A site made mostly of loop poses a mixed chemical problem: exposed backbone and acidic side chains need polar partners, while the hydrophobic groups between them need cover. The target here, a DinB family protein from an Acidimicrobiia bacterium, presents such a site beside a stretch of helix, and the binder is an antibody Fv. All structures and binding effects described below are computed, not measured.

Target: MERPIRSKAVSERQNLAEFLDYQRATILLKTHGLDSTQAATRSVTPSTLTLAGIVKHLAWVEDHWFQWIFNGVDTIEPWASAPFDQDRDWEFNTARDDDIADTRILYEQACERSRRVYEGAGLDDLSVGMRDNEPFSMRWIMLHMIEETARHAGQADLLREAIDGETGQ

Starting design: VH: EVKLVESEGGLVQPGSSMKFSCTASGFTFGKYLMAWVRQVPGKGLEWVANIKSESDETDYLDSLKSRFIISRDNAKNILYLQMSSLKSEDTATYYCARGDEFIPFAYWGQGTTLTVSS VL: DIVMTQSQKFMSTSVGDRVSVTCKASQNINKLLAWYQQKPGQSPKALIYSASHRASGVPDRFTGSGSGTDFTLTINNVQSEDLAYFCQQYYTKYLTFGGGTKLEIK

In silico complex, binder last:
Amino acid sequence: MERPIRSKAVSERQNLAEFLDYQRATILLKTHGLDSTQAATRSVTPSTLTLAGIVKHLAWVEDHWFQWIFNGVDTIEPWASAPFDQDRDWEFNTARDDDIADTRILYEQACERSRRVYEGAGLDDLSVGMRDNEPFSMRWIMLHMIEETARHAGQADLLREAIDGETGQ
Amino acid sequence: EVKLVESEGGLVQPGSSMKFSCTASGFTFGKYLMAWVRQVPGKGLEWVANIKSESDETDYLDSLKSRFIISRDNAKNILYLQMSSLKSEDTATYYCARGDEFIPFAYWGQGTTLTVSS
Amino acid sequence: DIVMTQSQKFMSTSVGDRVSVTCKASQNINKLLAWYQQKPGQSPKALIYSASHRASGVPDRFTGSGSGTDFTLTINNVQSEDLAYFCQQYYTKYLTFGGGTKLEIK
């Protein structure tokens, strides 16, 4: 699995999109070749994190920021039925019951929905959704997504190494 | 069911102080921005103050900032508005309001009337 | 401060009509505009946010449009009560309302 390039001398939009895609591809690489049991393993004690949990969480984060917050689009499944008010970590907790292949597809589809949103928006465009009556720029959302995905990619590195010794790519 | 209930209003003289409370139920109070909005006869609706969900950071209409204090008690689910040095122009119906992710004033209380007259 | 102007204070109309309530901002506020409805003796209710998105439970006879400085609330099939409509910007943290437009139903 080959990761996309990160072009050096391009527009801000292209840099943000390529950096996010690089981190998205890193997440997918860290689950590549694992079965569902391996992906659901809490391999770094005492953490309860799993690779499956991270991928499902990031799928939710993609739809949350680009669909729900930026565009104001009603949430779709599986998030629409998720009891987040009763279980804040629902996506992490339920990921172990899913086929990892399906979770990877869920994430890939969320990423593609996100690409369609920011390809059609300017970086200074403001979200429909808010936090404490303050909207977010598309630029801010893309920076946040790079930040969050990269932090989870670092967690995934350690989880994968603990499962089967694979390091790097 | 989101419910916001303001305390009883009153008639006071200029220069007086007064404190309104708003009792909230039906939601996790501490997670939401809370606000006061007033309806001034002849002038319509006027935003008074906001208090943010996590930081309790506050914002005020500039002309009221020196005289009005918004605060909240998340343990009791109560929003407050402390008003001092009241003037006749403060005569209004005061509404407790809750924001959400999309709407600045998504839910409103029934309103409570302050009359400031000499 | 951003001044919100609703130039028509009163509009005469009949049940079943289509009316447009206008709102003008003193500067570009992007799409960060809400519309509220108020019935006599009641508190305001949110109708529209982000210029064109209906709040939960609001019927589709209410539509919002506009961006920048010029905004319109279109009301299809006007109902039989006198109602007031207010616009409100939230582009800045210093929130401001329009003066309101009251429908007078014949």
């Amino acid at each position: 699995m080959e990761r996309p390039i990160r072009s050096k001398a391009v527009s801000e939009r292209q840099n943000l999109a390529e950096f996010l895609d690089y981190q998205r591809a890193t997440i997918l690489l860290k689950t590549h070749g694992l079965d569902s049991t391996q992906a659901a393993t809490r391999s770094v004690t005492p953490s309860t994190l799993t690779l499956a949990g991270i991928v499902k969480h990031l799928a939710w984060v993609e739809d949350h920021w680009f669909q729900w917050i930026f565009n104001g689009v009603d949430t779709i499944e599986p998030w629409a039925s998720a009891p987040f008010d009763q279980d804040r970590d629902w996506e992490f907790n339920t990921a172990r019951d899913d086929d990892i292949a399906d979770t990877r597809i869920l994430y890939e589809q969320a990423c593609e929905r996100s690409r369609r949103v920011y390809e059609g928006a300017g970086l200074d465009d403001l979200s429909v959704g808010m936090r404490d009556n303050e909207p977010f720029s598309m630029r801010w959302i893309m920076l946040h997504m790079i930040e969050e995905t990269a932090r989870h990619a670092g967690q995934a590195d350690l989880l994968r190494e603990a499962i089967d010794g694979e390091t790097g790519q | 069911e989101v419910k916001l209930v303001e305390s009883e209003g009153g008639l006071v003289q200029p220069g007086s102080s007064m404190k309104f409370s708003c009792t909230a139920s039906g939601f996790t109070f501490g997670k939401y921005l809370m606000a006061w909005v007033r309806q001034v006869p002849g002038k319509g609706l006027e935003w008074v103050a906001n208090i943010k969900s996590e930081s309790d950071e506050t914002d005020y209409l500039d002309s009221l900032k020196s005289r009005f204090i918004i605060s909240r008690d998340n343990a009791k689910n109560i929003l407050y508005l402390q008003m001092s040095s009241l003037k006749s122009e403060d005569t209004a119906t005061y509404y407790c309001a809750r924001g959400d992710e999309f709407i600045p004033f998504a839910y409103w209380g029934q309103g409570t009337t302050l009359t400031v007259s000499s | 401060d951003i001044v919100m102007t609703q130039s028509q204070k009163f509009m005469s109309t009949s049940v079943g009509d289509r009316v447009s309530v206008t709102c003008k901002a003193s500067q570009n506020i992007n799409k960060l505009l809400a519309w509220y409805q108020q019935k006599p003796g009641q508190s305001p209710k949110a109708l529209i946010y982000s210029a064109s998105h209906r709040a939960s439970g609001v019927p589709d006879r209410f539509t919002g449009s506009g961006s920048g400085t010029d905004f319109t609330l279109t009301i299809n099939n006007v109902q039989s009560e006198d109602l007031a409509y207010f616009c409100q910007q939230y582009y800045t943290k210093y929130l401001t309302f329009g003066g309101g437009t009251k429908l007078e139903i014949k």

Numbering is sequential along each chain. Binder residues carry the label VH or VL; unlabelled residues belong to the target.

## Round 1: VL H53Y/Y94T

What VL H53Y/Y94T does is boost predicted binding, and the variant becomes the current lead. VL His53 rests against Val128; the tyrosine also reaches Gly72 and hydrogen-bonds to the Asn71 backbone. Elsewhere, VH Lys31 no longer lies near the like-charged Arg88. VL position 94 makes no steady contact either way, but the two substitutions are not tested separately.

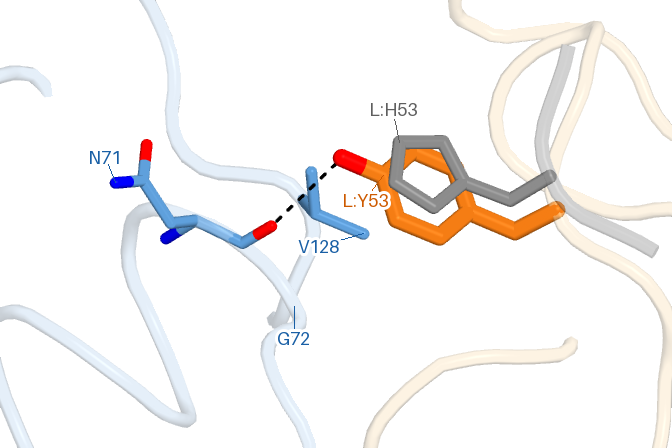
VL H53Y beside Asn71, Gly72 and Val128, with the old side chain gray, the new one orange and target residues blue. The close-ups each come from a single predicted structure, whose polar contacts are dashed; some don't hold up in repeat predictions, and the text doesn't count them.

## Round 2: VL S50L

With VL S50L applied, binding is predicted to fall sharply. The serine only grazes Val128, whereas leucine packs against it, but VL Tyr53 loses its hydrogen bond to Asn71. The branched side chain may displace its neighbour.

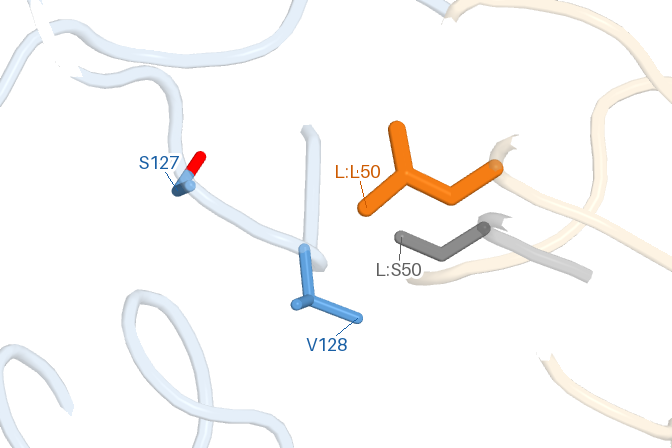
VL S50L beside Ser127 and Val128.

## Round 3: VH S53K/P104L

The VH S53K/P104L mutant looks like a large step backward in modelled binding. Lysine gives up both of the serine's hydrogen bonds to Asp132. Leucine trades the proline's contact with Met130 for one with Asn133, which VH Leu33 stops touching. Either substitution could be responsible.

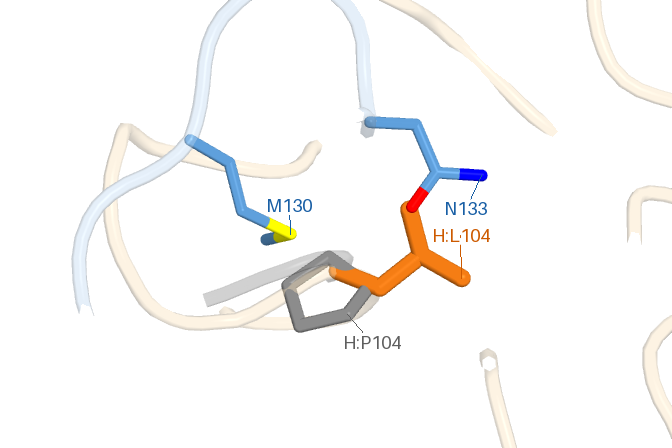
VH P104L with Met130 and Asn133.

## Round 4: VH S53W

With VH S53W installed, the Fv is expected to be a far inferior binder. Tryptophan keeps both hydrogen bonds to Asp132 and adds packing against Arg131 and Asp132, while VH Lys31 again approaches Arg88. These contacts hardly explain so large a loss; bulk may be poorly tolerated here.

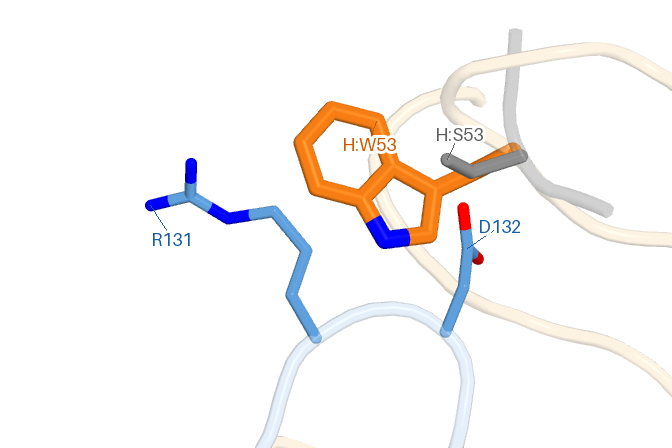
VH S53W next to Arg131 and Asp132.

## Round 5: VH F102Y/I103Y

Upon VH F102Y/I103Y, the complex is predicted to form much less readily. In the current lead, VH Phe102 lies against Trp68, Val128 and Gly129, and VH Ile103 brushes Met130. The variant cannot be placed reliably, so its contacts are unknown; larger, more polar side chains may not suit this hydrophobic patch.

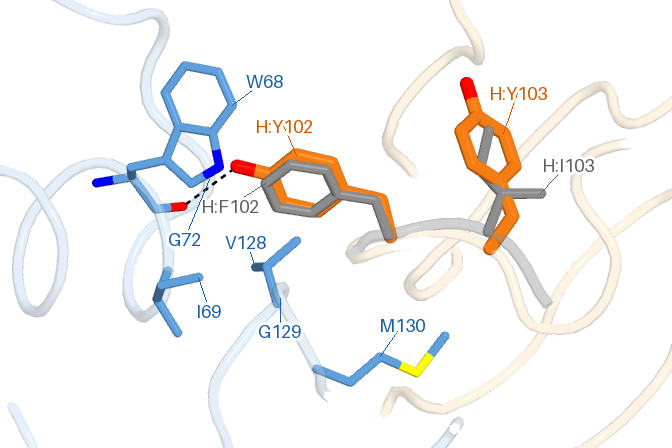
VH F102Y/I103Y among Trp68, Val128, Gly129 and Met130.

## Round 6: VH L33V/F102S

What VH L33V/F102S does is greatly reduce predicted binding. Valine shortens VH Leu33, which packs against Asp132 and Asn133, and serine removes the ring that meets Trp68. No dependable binding geometry emerges, so lost packing at either position is only a plausible cause.

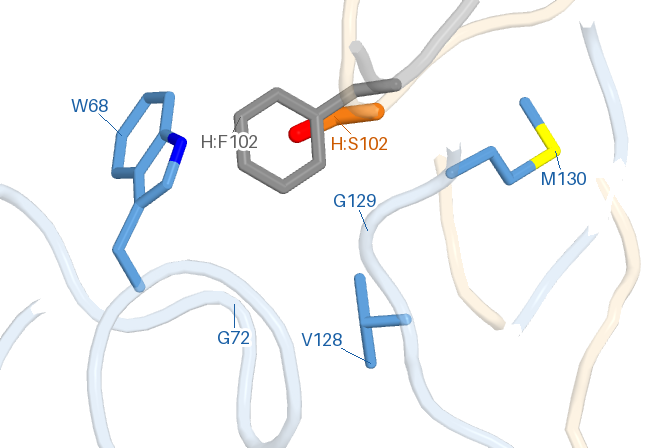
VH F102S near Trp68, Val128 and Gly129.

## Round 7: VL Y90I

With VL Y90I applied, computed binding is reduced. Isoleucine touches Met130 as tyrosine does, and VH Lys31 returns to the vicinity of Arg88. Aromatic rings often pair well with methionine sulfur, an interaction that aliphatic packing may not replace.

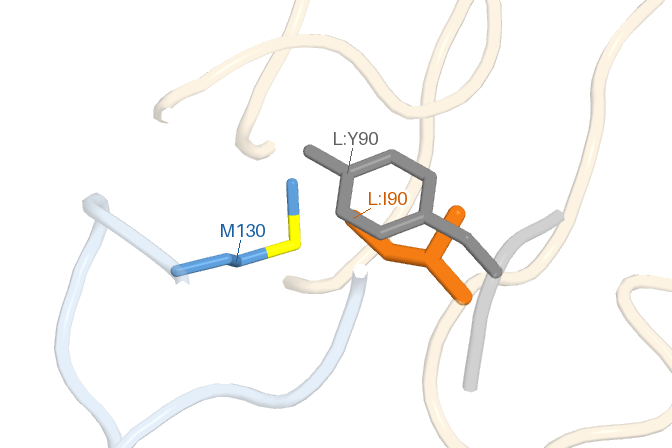
VL Y90I beside Met130.

## Round 8: VH S53L/VL L32A

The VH S53L/VL L32A mutant looks like a step backward in the predictions. The new leucine forfeits the hydrogen bonds to Asp132, alanine scarcely reaches Leu126 and Pro135, both covered by VL Leu32, and the salt bridge from VH Lys52 to Glu134 disappears. New contacts from VL Asn30 to Asp124 and Leu126, and from VL Tyr90 to Pro135, apparently fail to compensate.

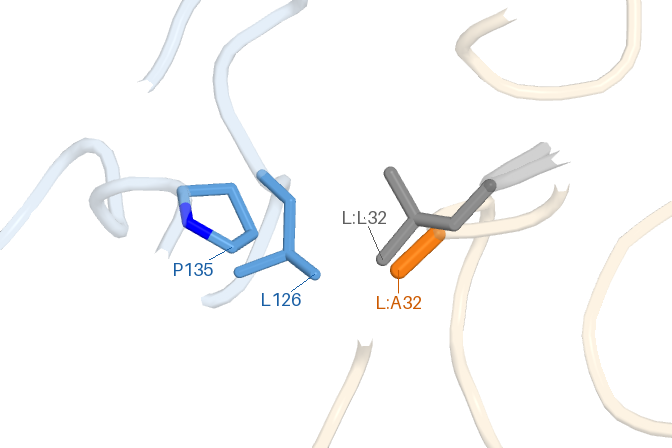
VL L32A with Leu126 and Pro135.

## Round 9: VL Y49W

With VL Y49W installed, the Fv is expected to bind far more weakly. This framework position still contacts Val128, but VL Tyr53 loses Val128 and VL Leu32 loses Pro135. The larger indole probably disturbs the surrounding fit.

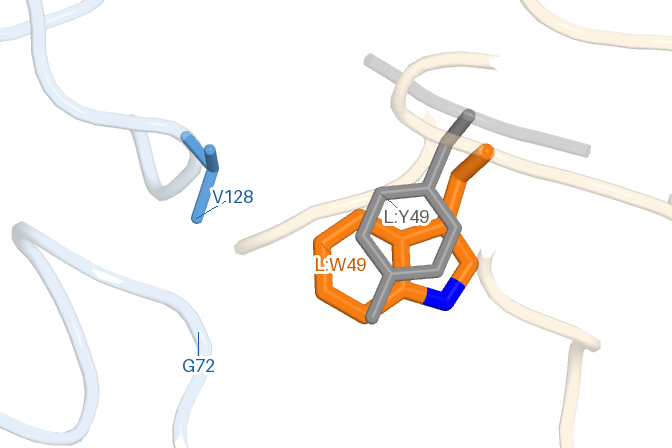
VL Y49W near Gly72 and Val128.

## Round 10: VH I103L/VL Y90R

Upon VH I103L/VL Y90R, the modelled complex forms much less readily. Leucine, like isoleucine, only skims Met130. Arginine retains the tyrosine's Met130 contact and adds a hydrogen bond to the Val128 backbone. However, VH Glu101 exchanges its hydrogen bond to Trp68 for packing against Ile69, and VL Leu32 and VL Tyr53 lose Pro135 and Val128, respectively. The wider disruption seems to outweigh the new bond.

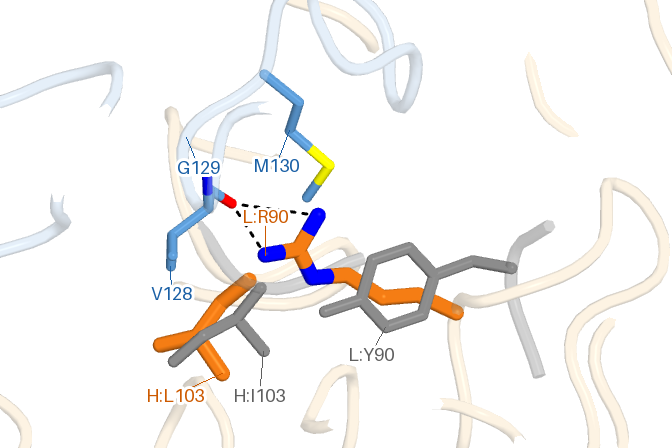
VH I103L/VL Y90R around Val128, Gly129 and Met130.

## Round 11: VL S50Y

What VL S50Y does is strengthen predicted binding, and it joins the current lead. Where serine just reaches Val128, tyrosine lies along Leu126, Ser127 and Val128 and hydrogen-bonds to the Leu126 backbone. A flat ring may fit this stretch in a way that branched leucine cannot.

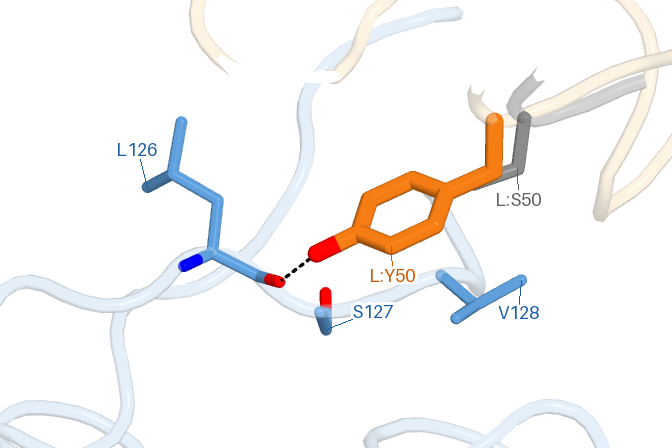
VL S50Y alongside Leu126, Ser127 and Val128.

## Round 12: VL Y53T

With VL Y53T applied, binding is predicted to weaken. Threonine, presumably too short, loses the hydrogen bond to Asn71 and the packing against Gly72 and Val128. This single substitution supports a contribution from the tyrosine introduced in round 1.

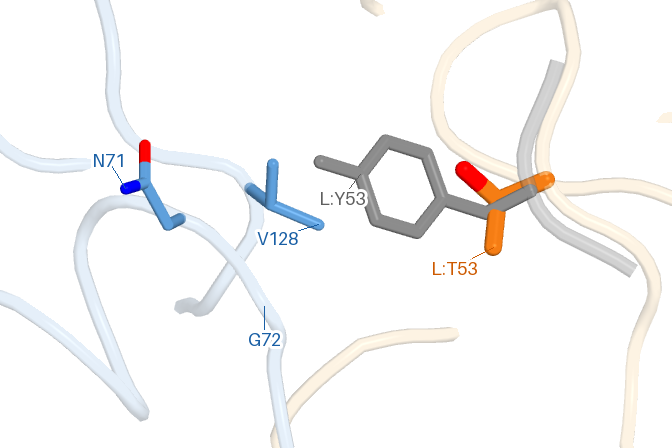
VL Y53T with Asn71, Gly72 and Val128.

## Round 13: VL N30Q

The VL N30Q mutant looks like an improvement in computed binding and becomes the current lead. Asparagine contacts only Leu126; glutamine also packs against Asp125 and hydrogen-bonds to the backbones of Asp124 and Leu126. One extra methylene likely brings the amide within reach.

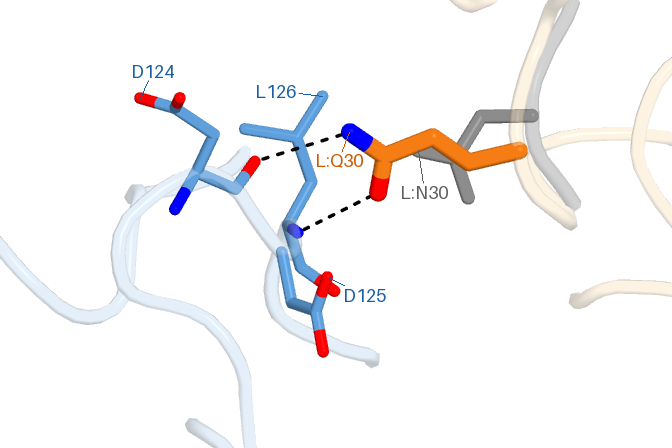
VL N30Q beside Asp124, Asp125 and Leu126.

## Round 14: VH P104Y

With VH P104Y installed, the Fv is predicted to be a much poorer binder. Proline sits against Met130, and its backbone hydrogen-bonds to Asn133. The variant's placement is uncertain, but proline's compact, rigid ring may be needed to shape CDR-H3.

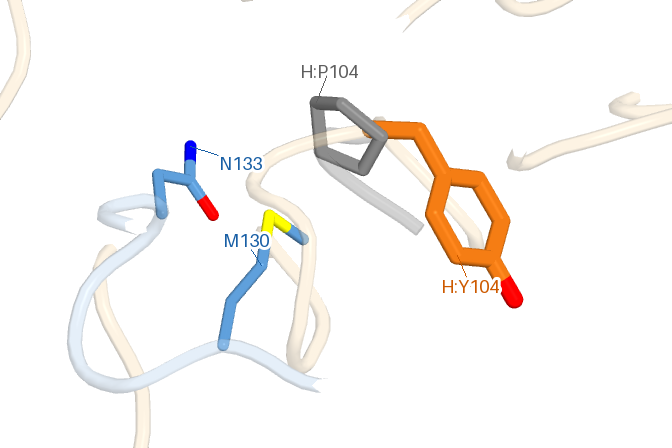
VH P104Y, laid onto the earlier design's pose, near Met130 and Asn133.

## Round 15: VL Y90H/L95V

Upon VL Y90H/L95V, the complex is expected to form about as readily, and the current lead stands. Histidine preserves the packing against Met130, consistent with a preference for a ring, while valine loses only the leucine's marginal contact with Asn133.

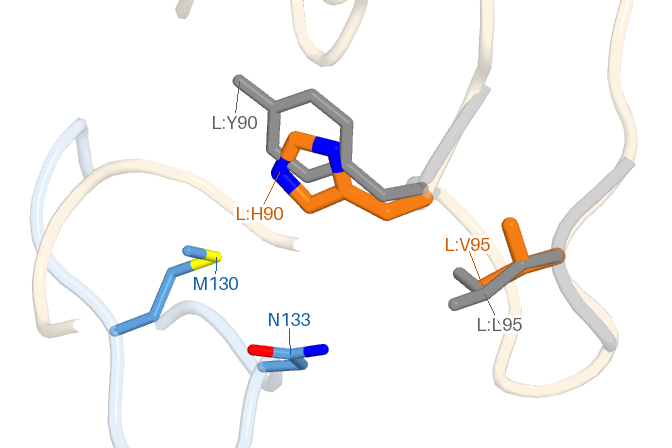
VL Y90H/L95V with Met130 and Asn133.

## Round 16: VL Y50F

VL Y50F leaves predicted binding essentially as it is and is not carried forward. Phenylalanine keeps the contacts with Ser127 and Val128 but lacks the hydrogen bond to Leu126, suggesting that the ring matters more than the hydroxyl.

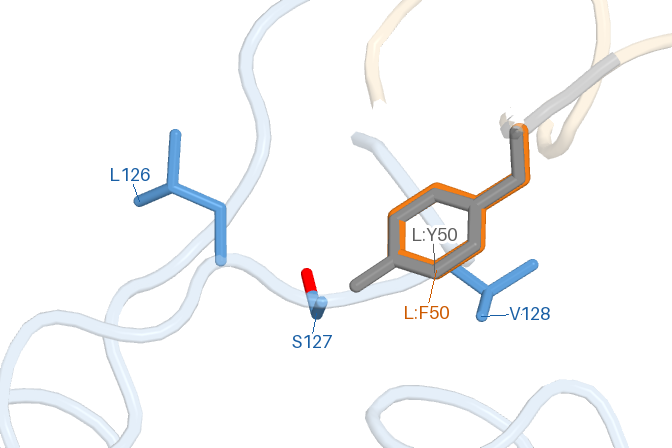
VL Y50F alongside Leu126, Ser127 and Val128.

## What the target asks of a binder

The best design is the lead from round 13, carrying VL N30Q/S50Y/H53Y/Y94T. Its interface is confidently modelled, and its predicted binding is far better than that of the starting design.

Final design: VH: EVKLVESEGGLVQPGSSMKFSCTASGFTFGKYLMAWVRQVPGKGLEWVANIKSESDETDYLDSLKSRFIISRDNAKNILYLQMSSLKSEDTATYYCARGDEFIPFAYWGQGTTLTVSS VL: DIVMTQSQKFMSTSVGDRVSVTCKASQNIQKLLAWYQQKPGQSPKALIYYASYRASGVPDRFTGSGSGTDFTLTINNVQSEDLAYFCQQYYTKTLTFGGGTKLEIK

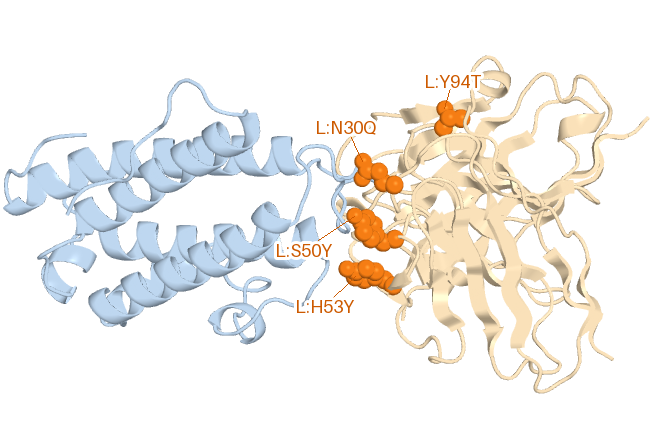
The final complex, with the target pale blue, the binder pale orange and side chains that differ from the start as orange spheres.

In VL, the predictions favor aromatic rings around Val128: tyrosine at 49, tyrosine or phenylalanine at 50, and tyrosine at 53, which also reaches the Asn71 backbone. They also favor VL Gln30 against the backbone of Asp124 and Leu126, and a ring at VL position 90 against Met130. VL Leu32 covers Leu126 and Pro135, though its contribution is not isolated.

In VH, they favor keeping the starting residues. Small, polar VH Ser53 bonds to Asp132, and compact VH Pro104 meets Met130. VH Leu33 and VH Phe102 supply packing but are varied only alongside other substitutions, while VH Lys52 and VH Glu101 supply polar contacts that go untested.

The predictions disfavor bulky side chains at VH positions 53 and 104, tryptophan at VL 49, branched aliphatic residues at VL 50 and VL 90, and a short side chain at VL 53. An added contact appears to help only when the neighbouring fit survives it.